The target was the Actinomycetes mycothiol-dependent maleylpyruvate isomerase metal-binding domain-containing protein.

Target sequence: MRTEEIWTYVEAERVSLAELLAGLTAEQWRTPSLCPGWSVQDVAAHVISSPQARVLPVVAGMVRARGDFNRFVFDEARRAGATYSPGEILAQYDRYAGSRRRPVGTVPMDPLLDVLIHGQDIAVPLGIRRLMPPEAARAAADRIWVKSFPFKARRRFAGVRLVATDVDWSAGSGAELRGPIAALLQLLSGRTHVTPQLTGSGVSHLTDR

Starting minibinder: MSAEEFDKILRNYPELFGEFVDYLQNASEEEIEQFIEDLEAAGYPDAARLFQPMLEAWWGYVFGELPQ

The predicted pose of the binder on its target:
């Protein structure tokens, strides 16, 4: 996928997610997301922090954590959701939806992968159907398959061959695991709620992932 | 790792976070792995042990994922 197309998808995903969020009640903003311990508000704030990321303040947070880096990561998303009201978060979406700034060390596909996955982390617990564009999900699946951190997909799916049913995409080798590309992407990111959408002998391997 | 261990490592290798930022900006995953091995070989095994969790925490922050 070309860089221009990637950023077009990023902006479209941020805009559509902001529209979803703008329709939520206060109770819905406080709903637990698919990310354990993070609310819908925490995840929404995290997504729009991507074009606002500053390496030095984040590194300073790691220094303050003094070796407790799991707590550091957990608390950063909680802080983002706690610092801004829903209205202030929505204002950030309005300001930064079209921004092409990204965290240090990332490529343009990384912001797209982030918003595609976290868009589902918000929508699914709320019972809201959110479509993931199949071509964006395909490109993100290619990215997640080759990137070691944080998902370690190739290691976690050793012995499994993932095959998309709606687009021309496959990865890995072994027992076949078949489903829509959007479900496969979410599975690759560790989201298992998609398992009922999957077929093939590879499904029996999911209890060990 | 304990806060006490962390503080000791930073006192013994104060350039650690500066190098971490430089590697985030400029290095491939392979280059980062080689740097960690080089730290061990140069007599900084404690700094090498800290660098890997710092890297995982950065990516966990970037993608909103707990490090594994």
């Amino acid at each position: 996928m070309r860089t221009e197309e990637i950023w077009t998808y990023v902006e479209a995903e941020r805009v559509s997610l902001a529209e979803l969020l703008a329709g939520l009640t206060a109770e819905q903003w406080r709903t637990p997301s698919l990310c354990p311990g993070w609310s819908v508000q925490d995840v929404a704030a995290h997504v729009i922090s991507s074009p606002q990321a500053r390496v030095l303040p984040v590194v300073a947070g790691m220094v303050r954590a003094r070796g407790d880096f799991n707590r550091f990561v957990f608390d950063e998303a909680r802080r983002a959701g706690a610092t801004y009201s829903p209205g202030e978060i929505l204002a950030q979406y309005d300001r930064y939806a079209g921004s092409r700034r990204r965290p240090v060390g990332t490529v343009p596909m990384d912001p797209l992968l982030d918003v595609l996955i976290h868009g589902q982390d918000i929508a699914v617990p709320l019972g809201i159907r959110r479509l993931m564009p199949p071509e964006a999900a395909r490109a993100a699946a290619d990215r997640i398959w080759v990137k070691s951190f944080p998902f370690k997909a190739r290691r976690r799916f050793a012995g499994v061959r993932l095959v998309a049913t709606d687009v021309d995409w496959s990865a890995g080798s072994g027992a076949e695991l078949r489903g829509p590309i959007a479900a496969l992407l979410q599975l690759l990111s560790g989201r298992t709620h998609v398992t009922p959408q999957l077929t093939g002998s590879g499904v029996s391997h999911l209890t060990d992932r | 790792m304990s806060a006490e261990e962390f503080d000791k490592i930073l006192r013994n290798y104060p350039e650690l976070f500066g190098e971490f930022v430089d590697y985030l900006q400029n290095a491939s995953e392979e280059e980062i792995e080689q740097f960690i091995e080089d730290l061990e070989a140069a007599g900084y095994p404690d700094a090498a042990r800290l660098f890997q969790p710092m890297l995982e925490a950065w990516w966990g922050y970037v993608f909103g994922e707990l490090p594994q």

All structures and binding effects described here were computed, and none were measured.

## Candidate 1

The binder replacements Asp7→Tyr, Phe20→Ile and Glu29→His ranked far below the starting design. Asp7 and Glu29 had formed salt bridges with target Arg66 and Lys147, respectively, while Phe20 lay against target Val59 and Met62. The candidate could not be placed reliably. Losing both charge pairs may have mattered, as may losing the aromatic ring.

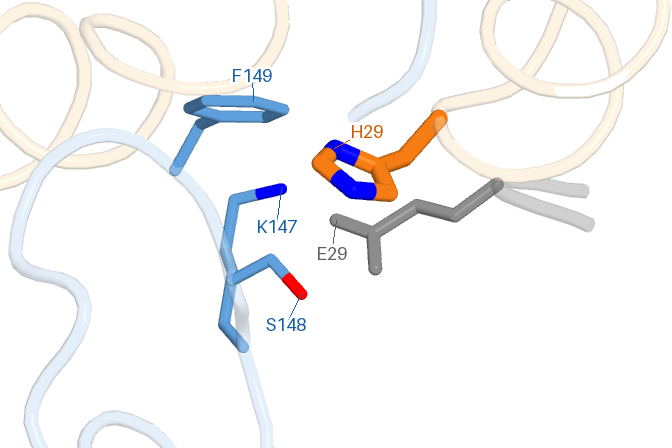
Glu29→His overlaid on the earlier pose, with the old side chain gray, the new one orange, and target Lys147, Ser148 and Phe149 blue. Here and below, any dashes link polar atoms that lie close in one sampled model; the text counts only contacts that most of the models share.

## Candidate 2

Together, Phe6→His, Ala57→Asp and Leu66→Thr were predicted to be strongly deleterious to the starting design. Phe6 and Ala57 had both touched target Phe69, and Leu66 had met target Val73 and Phe74. No dependable pose emerged, plausibly because polar groups, especially a charged aspartate, are costly to bury against hydrophobic surfaces.

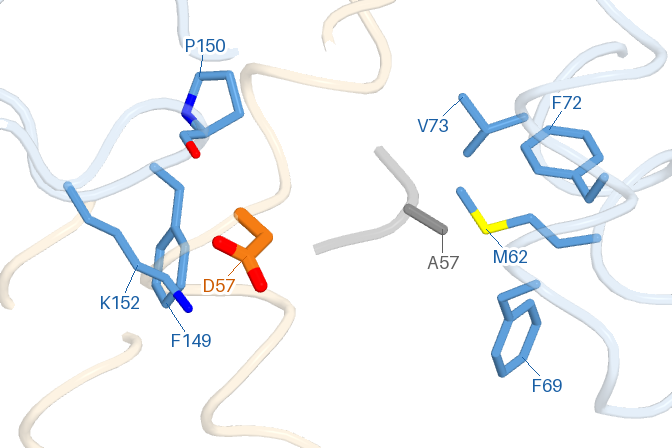
Ala57→Asp overlaid on the earlier pose, with target residues including Met62, Phe69 and Val73.

## Candidate 3

With Asp7→Tyr, Phe20→Tyr and Phe63→Asn, the design was expected to be a much weaker binder than the start. Phe63, in helix 4, had nestled among target residues including Leu113, Pro150 and Phe151, surroundings that a small polar asparagine probably suited poorly. The salt bridge to target Arg66 was also removed again, and the uncertain pose left the cause open.

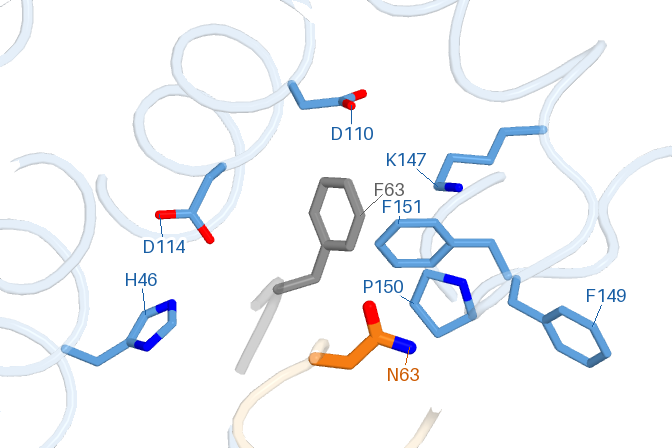
Phe63→Asn overlaid on the earlier pose, with target residues including Asp110, Pro150 and Phe151.

## Candidate 4

Ala3→Gly, Tyr61→Val and Glu65→Met ranked far lower than the start. Ala3 had touched target Arg66, Tyr61 had rested on target Val58 and Glu76, and Glu65 had paired with target Arg191. The new binding mode was unresolved. Methionine cannot make a salt bridge, and glycine and valine are relatively poor helix formers, so several costs may have combined.

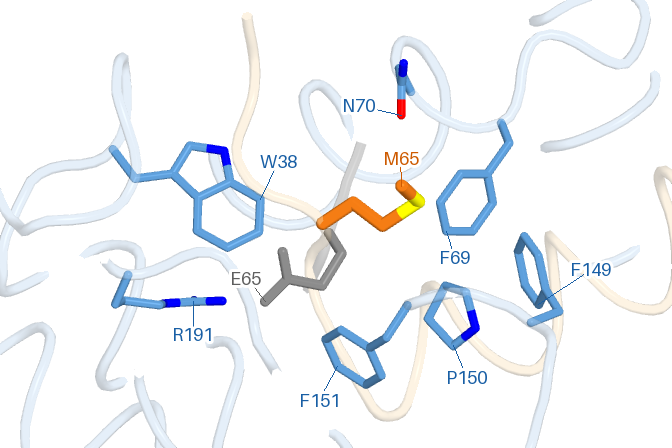
Glu65→Met, with target residues including Pro150, Phe151 and Arg191.

## Candidate 5

The pair Ala3→Pro and Pro67→Leu was predicted to be neutral, so the starting design remained the current lead. Pro3 touched target Arg66 as alanine had. In the binder's tail, Leu67 kept the contacts with target Asn70 and Val73, reached Phe69, and added a backbone hydrogen bond to Asn70. These extra contacts brought no net predicted gain.

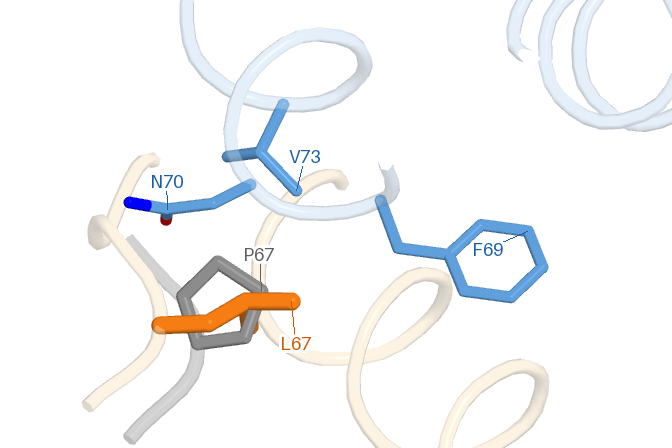
Pro67→Leu, with target Phe69, Asn70 and Val73.

## Candidate 6

Combining Phe63→Ile with Glu65→Tyr gave a much lower ranking than the start. Both original residues had leaned on target Pro150 and Phe151, and the candidate had no trustworthy pose. As in candidate 4, the charge partner of target Arg191 was gone. Isoleucine, which branches close to the backbone, may also have fitted badly.

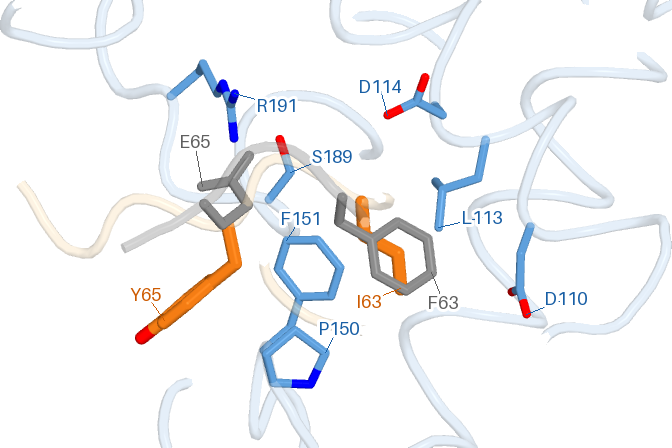
Phe63→Ile and Glu65→Tyr, with target residues including Leu113, Pro150, Phe151 and Arg191.

## Candidate 7

Glu15→Lys with Pro67→Leu ranked higher than the start and became the current lead. Leu67 made the same contacts as in candidate 5, while position 15, in helix 2, had no consistent target contact before or after. Binder Gln25 moved from target Val104 to Val55 and Leu56. Because Leu67 had also appeared in a neutral pair, Lys15 may have helped indirectly, but the contacts did not show how.

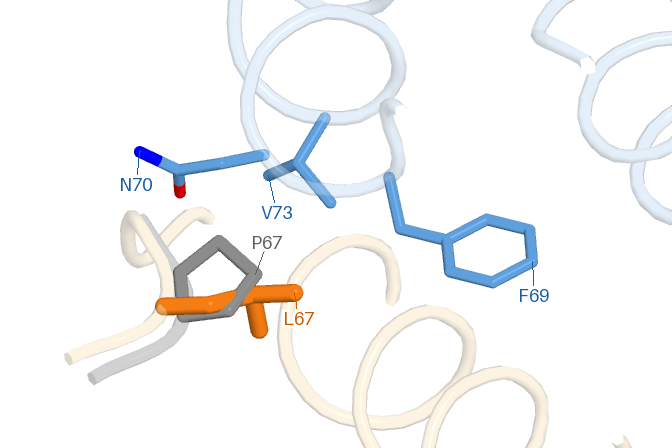
Pro67→Leu in this candidate, beside target Phe69, Asn70 and Val73.

## Candidate 8

Adding Met1→His and Asp7→Glu to the current lead was predicted to be highly deleterious. His1 lost methionine's marginal contacts, and Glu7 lay against target Val63 instead of pairing with Arg66. The binder shifted, pulling its Phe6 away from target Val63, Arg66 and Gly67. Glutamate kept the charge but added length, suggesting that the salt bridge depended on reach, although His1 could have contributed.

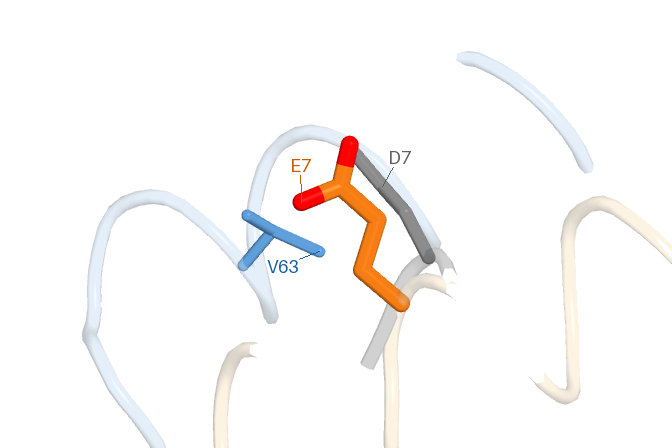
Asp7→Glu beside target Val63, with the old binder overlaid on the new pose.

## Candidate 9

Ala3→Pro, Phe6→His and Trp59→Leu were expected to make a stronger binder, and all three entered the current lead. Pro3 kept target Arg66, while His6 retained phenylalanine's contacts with target Val63, Arg66, Gly67 and Phe69. Trp59 had met target Gly105, Lys147 and Phe149, whereas Leu59 only grazed Phe149 and Pro150.

Binder Ala57 and Trp58 gained contacts with target Val73 and Arg54, respectively, so a smaller neighbor may have let helix 4 settle differently. Histidine's acceptability here also suggested that candidate 2 had suffered from its other replacements.

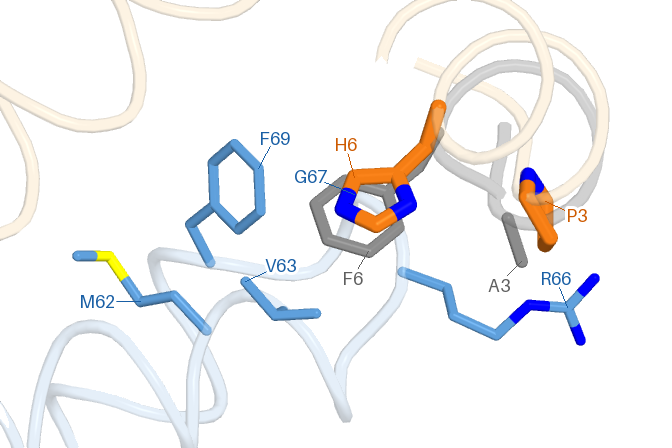
Phe6→His and Ala3→Pro, with target Met62, Val63, Arg66, Gly67 and Phe69.

## Candidate 10

The set Phe17→Tyr, Leu50→Ile and Glu65→Lys ranked far below the current lead. Phe17 had touched target Val63, and Leu50 target Phe69. No reliable complex was obtained, but reversing the charge that faced target Arg191 was a likely liability. Methionine, tyrosine and lysine at position 65 had now all accompanied large drops, though never as lone replacements.

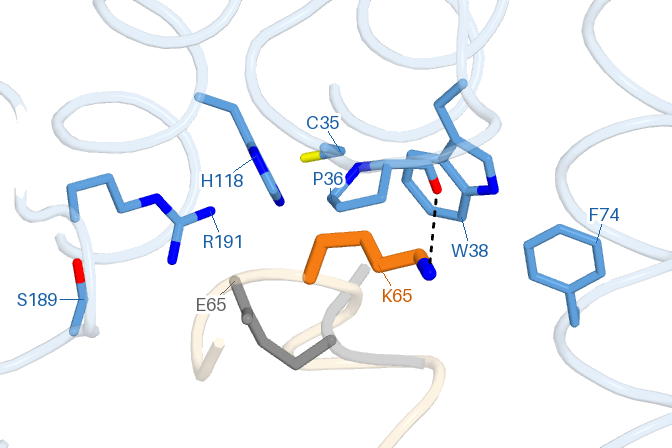
Glu65→Lys, with target residues including Trp38, Ser189 and Arg191.

## Candidate 11

Ala27→Tyr, Gln52→Arg and Phe63→Leu were jointly predicted to be beneficial and were carried into the current lead. Where Ala27 had only brushed target Gly105, Tyr27 formed a hydrogen bond with it between backbones. Position 52 still had no steady target partner. Leu63 lost contact with target Asp110, Lys147 and Phe151 but kept Pro150 and the backbone hydrogen bond to His118.

Binder Glu29 gained a salt bridge to target Arg143, though it also approached the like-charged Asp110. Better anchoring around the binder's 27–29 segment may have outweighed that repulsion and the reduced packing.

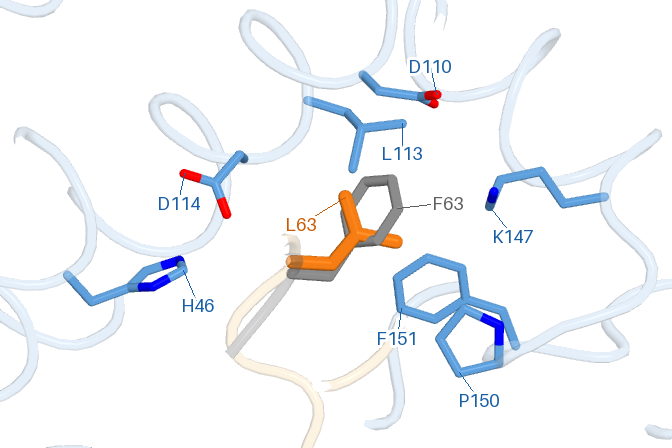
Phe63→Leu, with target residues including Asp110, Lys147, Pro150 and Phe151.

## Candidate 12

His6→Phe, Gln25→Leu and Ser28→Thr were expected to give a far weaker binder than the current lead. The restored Phe6 had histidine's partners, Leu25 added target Val55 to Leu56, and Thr28 skimmed target Gly105 and Val107 as serine had. Binder Leu10 lost target Val63, but such modest differences did not explain so large a drop.

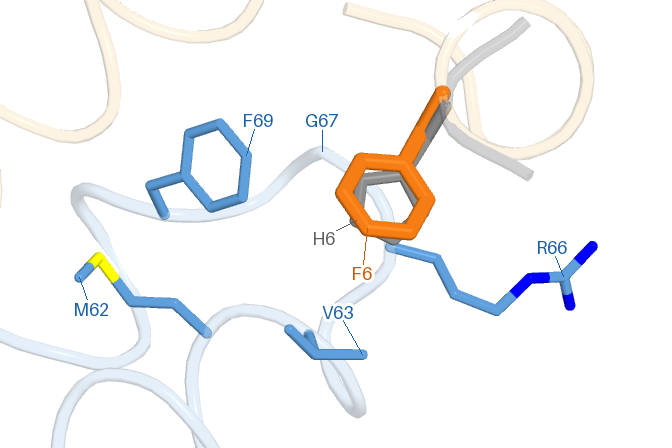
His6→Phe, with target Met62, Val63, Arg66, Gly67 and Phe69.

## Candidate 13

With Pro3→Ser, Glu56→Thr and Gly64→Ala, the ranking fell far below the current lead's. Pro3 had touched target Arg66, and Glu56 target Phe149. Gly64, just beyond helix 4, had hydrogen-bonded through its backbone to target His46. Glycine permits turns and close approaches that alanine can hinder, which may explain why no convincing pose was found.

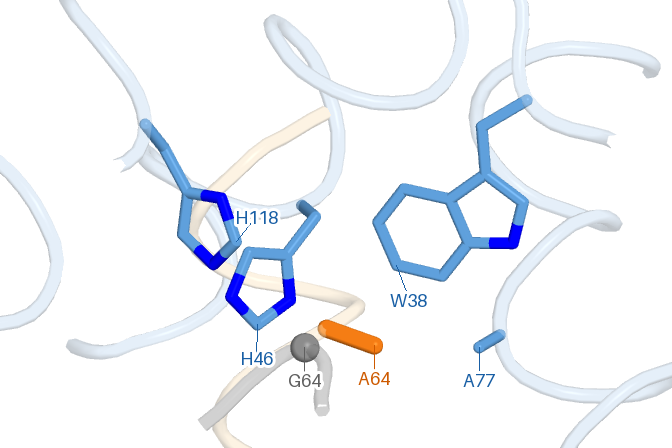
Gly64→Ala overlaid on the earlier pose, with target Trp38, His46, Ala77 and His118.

## Candidate 14

Val21→Met, Pro53→Val and Tyr61→Phe were predicted to be strongly deleterious to the current lead. Met21 reached target Val55, Val53 lost proline's contact with target Phe69, and Phe61 exchanged target Ala77 for Phe72. The binder moved, and its Pro3 and His6 both left target Arg66. The cost may therefore have come from dislodging helix 1, which had not itself been changed.

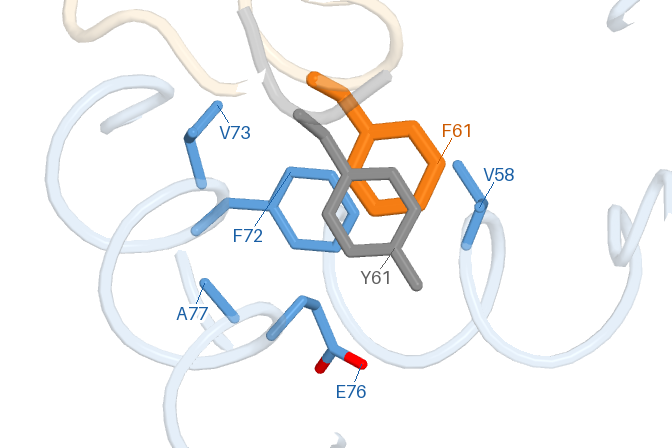
Tyr61→Phe, with target Val58, Phe72, Val73, Glu76 and Ala77.

## Candidate 15

Glu4→Tyr, Glu56→Met and Trp58→Phe ranked much lower than the current lead. Glu4 had scarcely reached target Arg66, and Glu56 had lain against target Phe149. Trp58 had sat among target Arg54, Val55, Val58, Pro103 and Val104, hydrogen-bonding to the Val104 backbone. Phenylalanine is smaller and lacks the indole NH, a plausible but unisolated reason why this candidate's placement was uncertain.

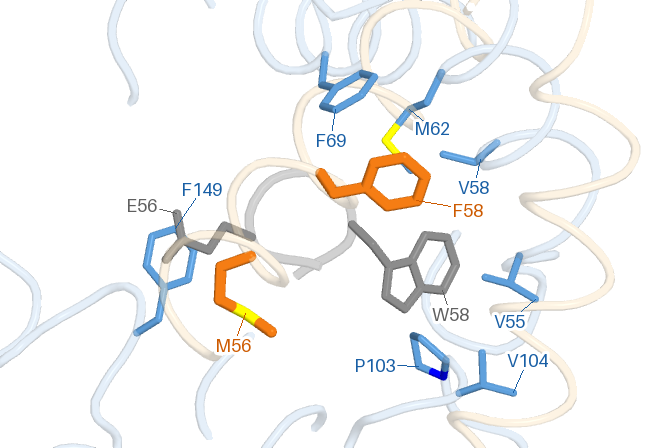
Trp58→Phe and Glu56→Met overlaid on the earlier pose, with target residues including Val55, Val58, Val104 and Phe149.

## The resulting design

Candidate 11 was the best overall and ranked far higher than the start. It carried Ala3→Pro, Phe6→His, Glu15→Lys, Ala27→Tyr, Gln52→Arg, Trp59→Leu, Phe63→Leu and Pro67→Leu.

Final sequence: MSPEEHDKILRNYPKLFGEFVDYLQNYSEEEIEQFIEDLEAAGYPDAARLFRPMLEAWLGYVLGELLQ

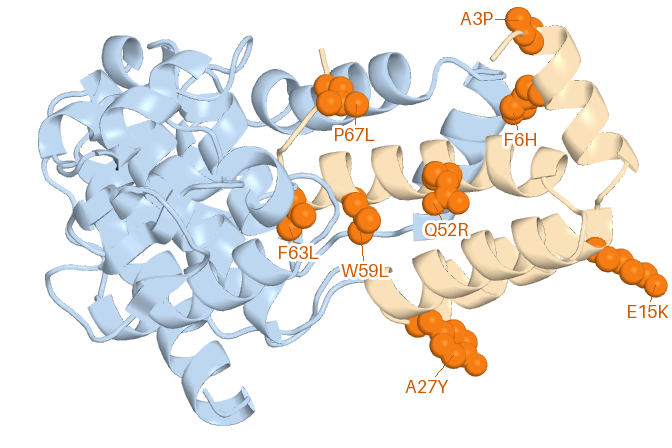
The final complex, with the target pale blue, the binder pale orange, and side chains that differ from the start as orange spheres.

## What the predictions favored

Replacements always came in groups, so preferences at single positions remained inferences. The predictions favored a largely hydrophobic helix 4 face: Leu50, Pro53, Met54 and a small Ala57 around target Phe69, Trp58 at target Val104, and Tyr61 beside target Val58 and Val73. Leucine sufficed at binder positions 59 and 63, with glycine at 64 near target His46.

Around this core, they favored acidic binder residues facing basic target residues: a short Asp7 for Arg66, Glu29 for Arg143 and Lys147, and Glu65 for Arg191. They disfavored combinations that removed or reversed those charges, put polar side chains at 57 or 63, shrank Trp58 or Tyr61, enlarged Gly64, or drew helix 1 away from target Arg66.